The target is a PapB/FocB family fimbrial expression transcriptional regulator from Escherichia.

Target sequence: MSENHFEILLSLTPINSQKVRLALKNYFVDGCTRKKTCERNNVSQGYFSISMRKVMQTNRFVASIAEFYIPNRF

Starting antibody Fv, with VH and VL each numbered sequentially: VH: QVQLVQSGAEVKKPGASVKVSCKAFGYTFTSYAMHWVRQAPGQGLEWVGWISTYSGSTRYAQKFQGRVTMTRDTSISTAYMELSRLRSDDTAVYYCARQKRPLDKVKESWGQGTMVTVSS VL: DIQMTQSPSSVSASVGDRVTIACQASQYVLEDVNWYQQRPGKAPQLLIYAASRLQSGVPSRFSGSGSGTDFTLTINSLQPEDFATYYCQQLYDEPPTFGGGTKLEIK

Predicted structure:
């Protein structure tokens, strides 16, 4: 996903740790593997998994309400 | 509409270098990492490395470390893989691939492949 | 490196059959597994991502399952166009390694 798309999603989450935010960016934007992302950013895999699920859930919520803002096209 | 177009086949001698290009069409090039995967004739798939098209950051498989360089030119939406000190066992088809992330709406796309033949 | 062991290495089946291909990781990889189809002379194509999620445009006769170390790709009601080689790939750790492949031959 683009950096701008990711930063908007992240802004809708309660995630405030800068090392966790960078880890999520490495995973979703840069395409790094889960294990290397956690090692590089000194983030536990358990906490990363919780944070990753929160970003994915936020994306699903945004996708589910999009129809109220973007009318159907032809 | 998404398309990755690779440079043509190359024939090289041992000890030479090869640089394969991968031009992206139909999407924002800097929004998706580029992977490089090779396949020797009659063999399976082998990951070579990846590049963040946004930052230029790279990761390489251990066996290619020191011999491979991945770059990109964002002005022409093109990724490159250069492999040096070629050996006969580097003979393979080299693919570029835009990897799908779990949240991406677009499908994963692969280039058509570039045959690199290393022979004496 | 995490090894991905595919079985069988080849299988012969008839149109309409159900085929199952297995992939075993040498260590725990969560659900970070992709499945690819490669037709002769063509680039690989993604079928399944995150162990069980169907890529857009892939027929519903394809399905994936598993977590941890044991993963399967299932093809229900095999079609002539399914003649190909299939690969699993783990994306849990670097390098994101592939299985050795399973060649599916139509009788």

All structures and changes in binding described here are predicted by computation, and none has been measured.

The first step pairs VH p.Gln99Ile with VH p.Leu103Phe in CDR-H3, and predicted affinity is higher than for the starting design. Gln99 only grazes target Gly31, and Ile99 has no lasting contact. Leu103 lies against target Met1, Phe28, Met56 and Asn59, whereas Phe103 settles against Met52 and Met56. Flexible methionine side chains are good partners for an aromatic ring, but the gain cannot be assigned to either swap alone. Both are kept, and this variant becomes the current lead.

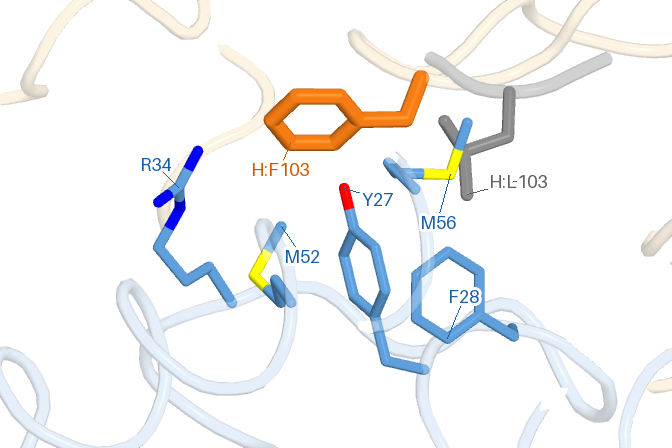
VH p.Leu103Phe near target Tyr27, Phe28, Met52 and Met56, with the old binder overlaid on the new pose, the old side chain gray, the new one orange and target residues blue. Dashes in these pictures mark polar contacts in a single prediction; some don't hold up in repeat predictions, and the text doesn't count them.

Next come VH p.Ser52Thr in CDR-H2 and VL p.Leu30Ile in CDR-L1, which leave predicted affinity about the same. Ser52 hydrogen-bonds to target Asp30, and Thr52 bonds to that residue's backbone. VL Ile30 leans on target Arg34 as the leucine does. Some neighboring contacts shift, but each swap preserves its side chain's basic chemistry, which may explain the even result. Neither is kept.

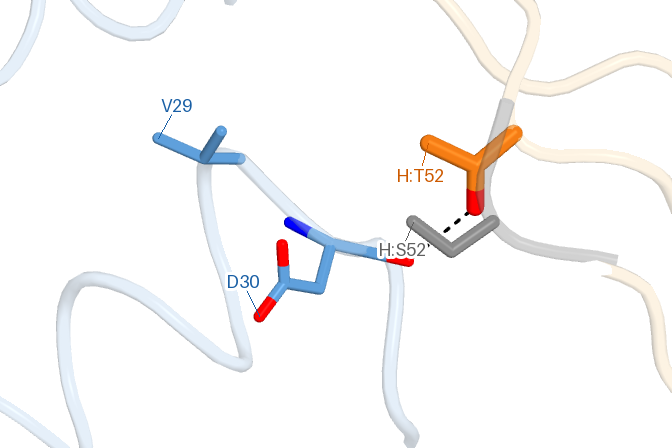
VH p.Ser52Thr beside target Val29 and Asp30.

In CDR-L3, VL p.Glu94Asp is favored by the calculation. Glu94 rests against target Thr33 and Lys36, and Asp94 keeps those contacts while adding hydrogen bonding to Thr33. The charge is unchanged, so the shorter side chain probably offers better geometry. The gain comes even though neighboring VL Asp93 loses a salt bridge to target Lys36 and now sits near the like charge of target Glu39. Asp94 joins the current lead.

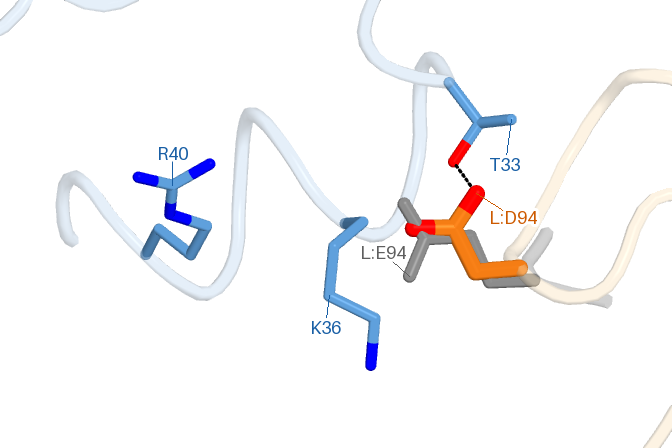
VL p.Glu94Asp with target Thr33, Lys36 and Arg40.

With VH p.Trp50Ser in CDR-H2 and VL p.Asp94Ile in CDR-L3, predicted affinity is far lower. In the current lead, Trp50 covers target Asp30, Gly31 and Cys32, while Asp94 bonds to the adjoining Thr33. The variant cannot be placed reliably on the target, so its contacts are unknown. Removing a broad ring and a polar partner together plausibly leaves this stretch poorly held. Both swaps are dropped.

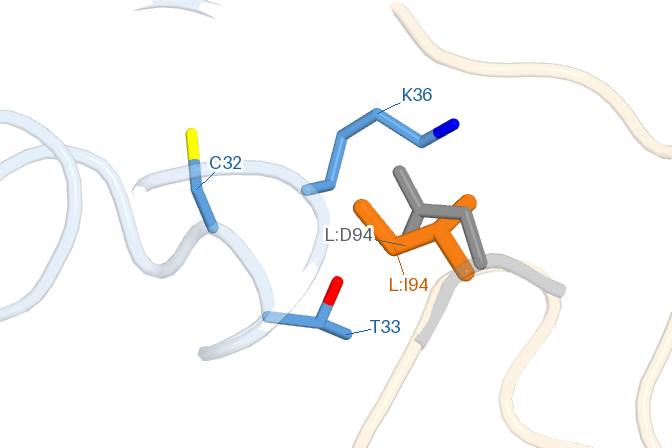
VL p.Asp94Ile near target Cys32, Thr33 and Lys36, with the variant overlaid on the earlier design's pose.

The calculation strongly disfavors VH p.Arg101Glu in CDR-H3 combined with VL p.Leu30Glu in CDR-L1. Arg101 donates a hydrogen bond to the backbone of target Tyr27 and lies along Tyr27 and Gly31, while VL Leu30 meets target Arg34. No dependable binding geometry emerges for the variant. Glutamate cannot replace arginine as a donor to a backbone carbonyl, which is one possible cause, though the leucine's loss may matter too. The current lead stands.

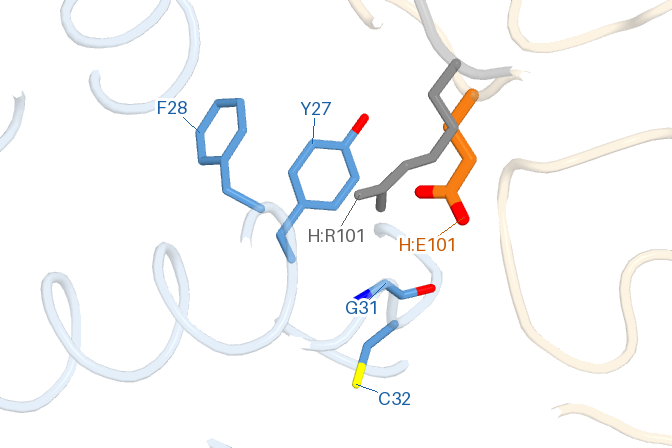
VH p.Arg101Glu near target Tyr27, Phe28, Gly31 and Cys32, with the variant superimposed on the earlier design's pose.

Two adjacent CDR-L3 swaps, VL p.Tyr92Asn and VL p.Asp93Asn, give much lower predicted affinity. Tyr92 makes main-chain hydrogen bonds with target Arg34 and Lys35, lies against both, and bonds to Gln45. Asp93 forms a salt bridge with target Lys35. The variant's placement is too uncertain to describe, but asparagines supply neither the aromatic surface nor the negative charge that seem to suit this basic patch. The pair is set aside.

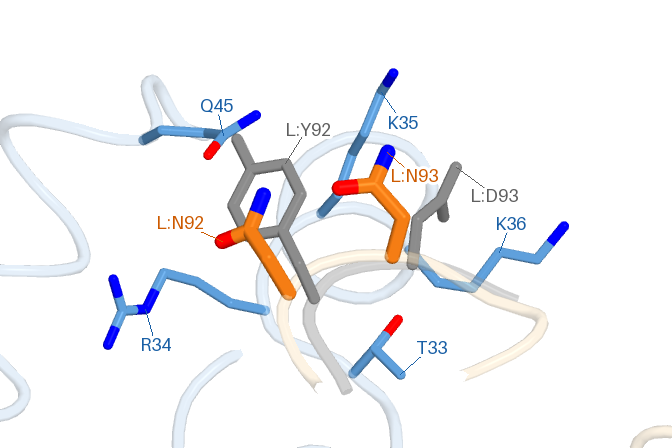
VL p.Tyr92Asn and VL p.Asp93Asn with target Arg34, Lys35, Lys36 and Gln45.

VH p.Ser57Glu, in CDR-H2, raises predicted affinity. Ser57 has no persistent contact with the target, whereas the longer glutamate reaches target Arg40 and forms a salt bridge. It also comes close to the negative charge of target Asp30, but the attraction apparently outweighs that repulsion. A position that makes no contact can thus become useful when a complementary charge lies within reach. Glu57 is carried forward.

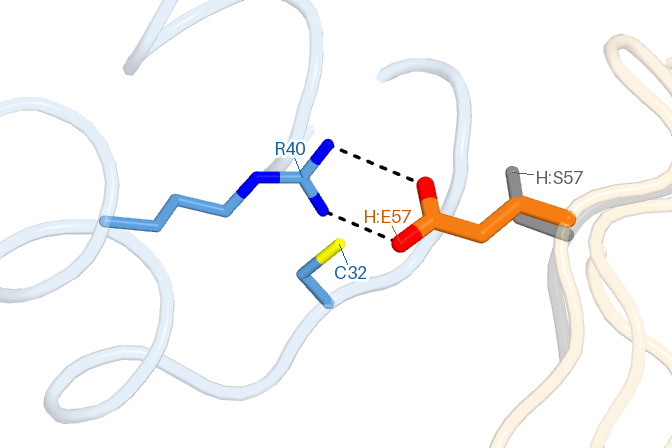
VH p.Ser57Glu with target Cys32 and Arg40.

The next step combines VH p.Ala33His in CDR-H1 with VH p.Tyr54Val in CDR-H2 and is strongly disfavored by the calculation. Ala33 only skims target Asp30 and Gly31, while His33 bonds to the Asp30 backbone and presses against Gly31. Val54, however, loses the tyrosine's contacts with target Glu3, Lys25 and Val29, and VH Ser31 loses contacts with target Met1 and Ser2. The new hydrogen bond does not appear to repay these losses, and neither swap is retained.

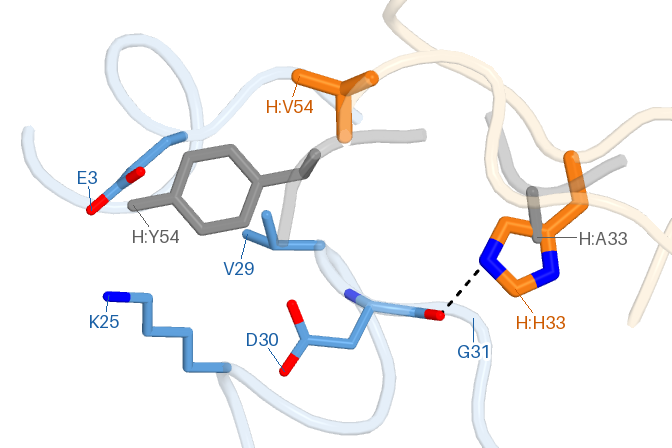
VH p.Ala33His and VH p.Tyr54Val with target Glu3, Lys25, Val29, Asp30 and Gly31.

For VH p.Tyr54Gly alone, predicted affinity is lower. Glycine has no side chain to span target Glu3, Lys25 and Val29, and those contacts disappear, suggesting that the tyrosine ring supplies useful surface. The penalty is smaller than in the preceding step. That hints at an added cost from VH His33, although valine and glycine are not equivalent replacements. Tyr54 stays.

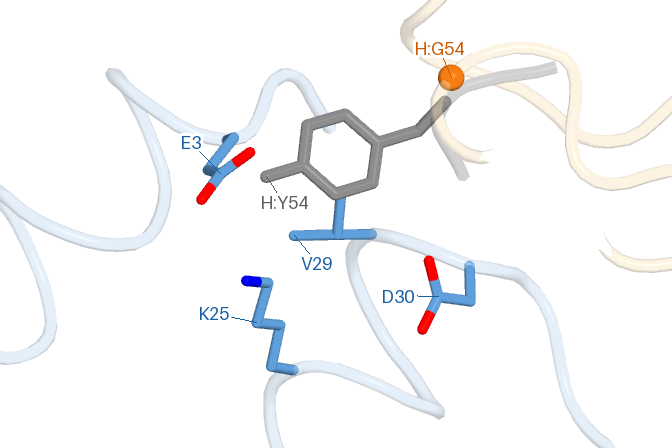
VH p.Tyr54Gly with target Glu3, Lys25, Val29 and Asp30.

Back in CDR-H3, VH p.Phe103Val is roughly neutral in the calculation. In the current lead, Phe103 nestles against target Tyr27, Phe28 and Met56. Valine reaches the same residues and Met52 as well. This hydrophobic patch therefore seems to accept a small branched side chain about as readily as a phenyl ring, a reason for caution in crediting the first step to the ring. The current lead keeps Phe103.

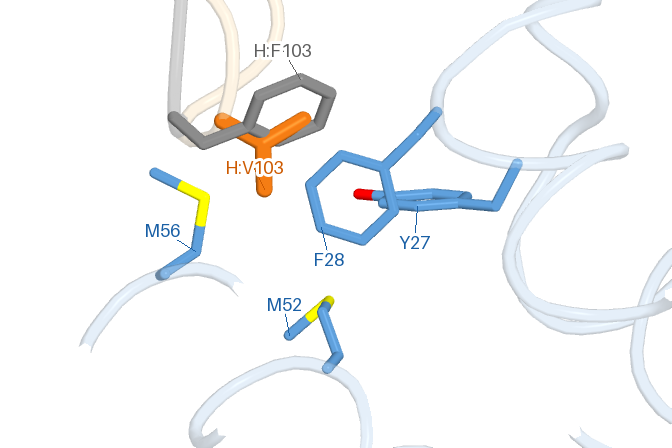
VH p.Phe103Val among target Tyr27, Phe28, Met52 and Met56.

The CDR-H2 swap VH p.Ser55Arg is disfavored by the calculation. Ser55 hydrogen-bonds to target Asp30. Arg55 replaces that bond with a salt bridge, but also brings its positive charge near target Arg40. Repulsion, or the difficulty of fitting a long side chain here, may cost more than the salt bridge earns. A new charge has to suit all of its neighbors, and the serine is retained.

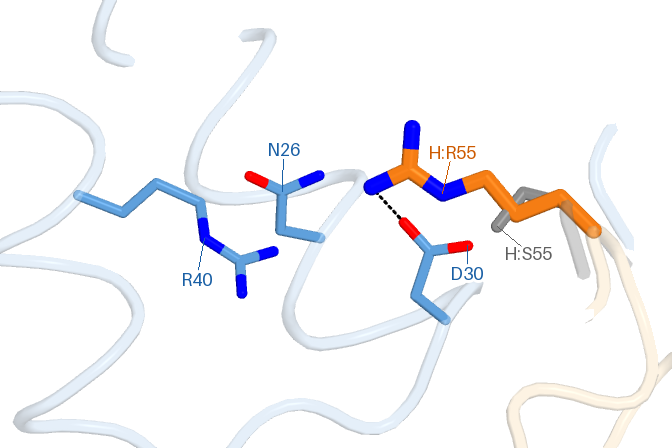
VH p.Ser55Arg with target Asn26, Asp30 and Arg40.

Predicted affinity is lower with VH p.Trp50Val, also in CDR-H2. The tryptophan lies over target Gly31 and Cys32, while valine makes no stable contact. VH Arg59 picks up contacts with those same residues, but VH Ser31 loses its bond to the target Ser2 backbone and VL Tyr92 no longer rests against target Gln45. A flat indole probably covers this glycine-containing loop better than valine can. Trp50 remains.

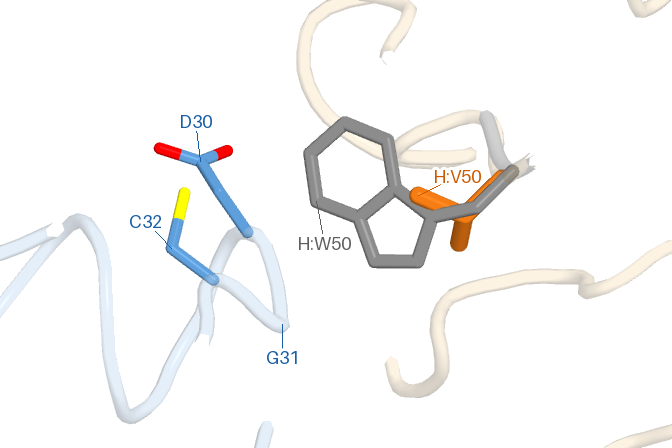
VH p.Trp50Val beside target Asp30, Gly31 and Cys32.

Together, VH p.Ala33Leu in CDR-H1 and VL p.Tyr92Trp in CDR-L3 lower predicted affinity sharply. Ala33 sits at the edge of contact with target Asp30 and Gly31, and Tyr92 fits against target Arg34, Lys35 and Gln45. Both replacements are bulkier, so crowding is a reasonable guess. Without a trustworthy model of the complex or a test of each swap alone, the cause stays open. The current lead is unchanged.

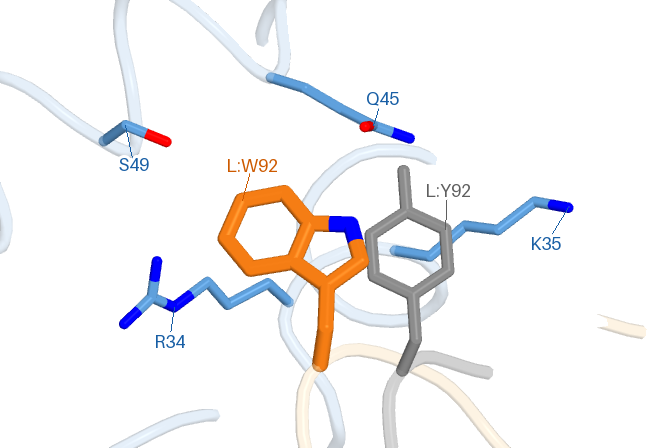
VL p.Tyr92Trp with target Arg34, Lys35, Gln45 and Ser49.

In CDR-H1, VH p.Tyr32Arg is heavily disfavored by the calculation. Tyrosine and arginine both merely brush target Met1, although neighboring VH Ser31 loses its hydrogen bond to the target Ser2 backbone. The contacts do not explain so large a drop. The tyrosine may help shape its own loop, and it stays in place.

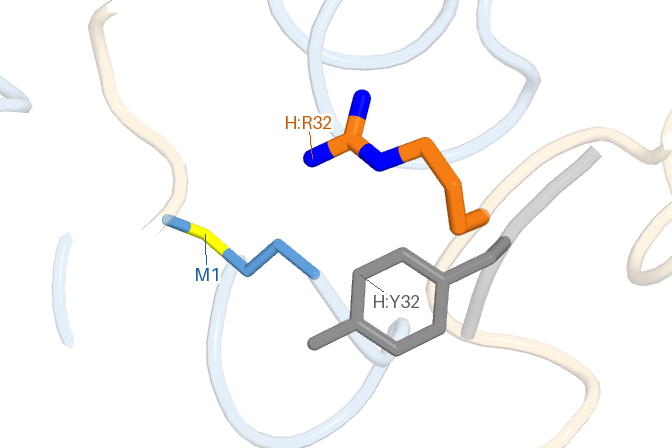
VH p.Tyr32Arg near target Met1.

One position earlier, VH p.Ser31Asp yields far lower predicted affinity. Ser31 touches target Met1 and Ser2 and hydrogen-bonds to the backbone of each. Aspartate keeps the main-chain bond to Met1 and still touches Ser2, but loses the close fit against Met1 and the bond to Ser2. VH Arg101 also loses its bond to the target Cys32 backbone. A small hydroxyl, able to donate a hydrogen bond, seems to suit this spot better than a carboxylate. The swap is discarded.

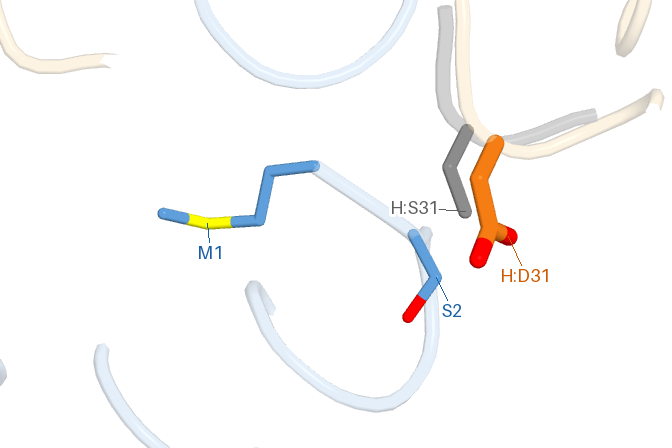
VH p.Ser31Asp with target Met1 and Ser2.

The calculation favors the CDR-H3 pair VH p.Phe103Tyr and VH p.Lys105Asp. Tyr103 keeps the phenylalanine's contacts with target Tyr27, Phe28 and Met56, extends to Arg34, Met52 and Arg53, and adds a backbone hydrogen bond with Tyr27. Lys105 has no regular partner on the target, and Asp105 only grazes target Asn59.

Elsewhere, VL Glu31 gains a salt bridge with target Arg34, VH Tyr32 closes on target Met1, and VL Leu30 takes over contact with target Gln45 from VL Tyr92. Tyrosine plausibly suits a hydrophobic patch rimmed by arginines, and replacing lysine with aspartate may improve the charge match. The two effects are not separated, and both swaps enter the current lead.

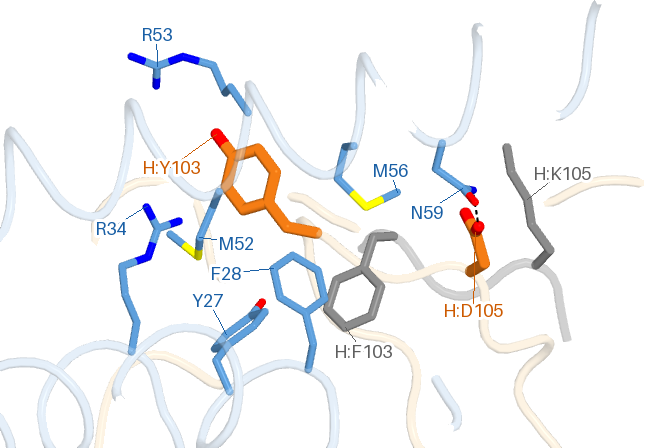
VH p.Phe103Tyr and VH p.Lys105Asp with target Tyr27, Phe28, Arg34, Met52, Arg53, Met56 and Asn59.

VH p.Thr30Phe, in CDR-H1, makes little difference to predicted affinity. Thr30 lightly touches target Val29, and Phe30 finds no consistent partner. VH Tyr32 gains contacts with target Val29 and Gly31, while VH Ser31 fits less closely against target Met1 and Ser2, so the changes may cancel. The swap is not adopted.

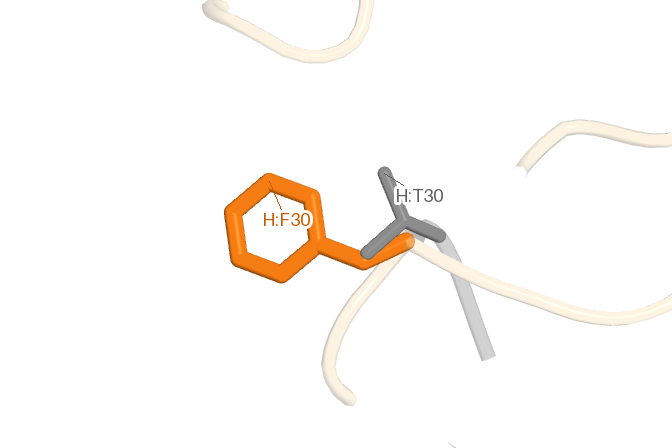
VH p.Thr30Phe, with no target residue near enough to be drawn.

The best design overall carries VH p.Ser57Glu, p.Gln99Ile, p.Leu103Tyr and p.Lys105Asp, together with VL p.Glu94Asp. Its predicted affinity is far higher than that of the starting design, and its interface is modelled with confidence.

Its sequence: VH: QVQLVQSGAEVKKPGASVKVSCKAFGYTFTSYAMHWVRQAPGQGLEWVGWISTYSGETRYAQKFQGRVTMTRDTSISTAYMELSRLRSDDTAVYYCARIKRPYDDVKESWGQGTMVTVSS VL: DIQMTQSPSSVSASVGDRVTIACQASQYVLEDVNWYQQRPGKAPQLLIYAASRLQSGVPSRFSGSGSGTDFTLTINSLQPEDFATYYCQQLYDDPPTFGGGTKLEIK

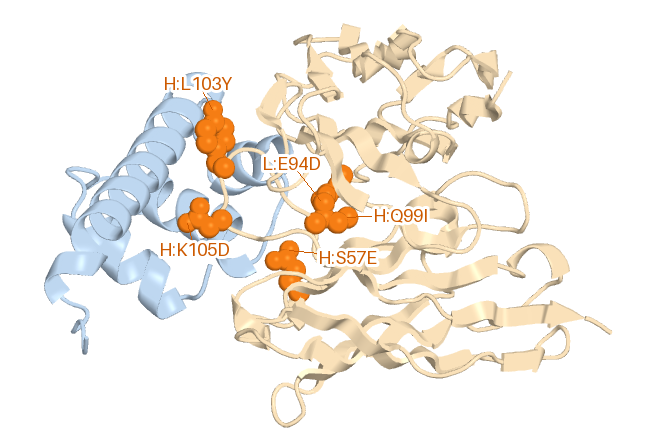
The whole final complex, with the target pale blue, the binder pale orange and side chains that differ from the start shown as orange spheres.

Against this target, the predictions favor a binder that combines hydrophobic coverage with well-placed acidic groups. VH position 103 calls for a side chain that can cover target Tyr27, Phe28, Met52 and Met56. Valine and phenylalanine do about equally well, and tyrosine, accompanied by VH Asp105, does best. Large aromatic residues are preferred at VH Trp50, over target Gly31 and Cys32, and at VH Tyr54, across target Glu3, Lys25 and Val29. Small hydroxyl side chains suit VH position 31 at the target's N-terminus and VH positions 52 and 55 around target Asp30.

The calculation also favors glutamate at VH position 57, facing target Arg40, and the shorter aspartate at VL position 94, beside target Thr33 and Lys36. In the final model, VL Glu31 and Asp32 pair with target Arg34, and VL Asp93 with target Lys35 and Lys36. VH Arg101 and VL Tyr92 bond to the target's backbone and appear worth preserving, though they, like VL Asp93, are tested only in paired swaps.

The predictions argue against shrinking VH Trp50 or Tyr54, against aspartate at VH position 31, and against arginine at VH positions 32 or 55. More tentatively, they argue against enlarging VH Ala33. An added hydrogen bond or salt bridge is no guarantee of higher predicted affinity, particularly when existing contacts are lost to make it.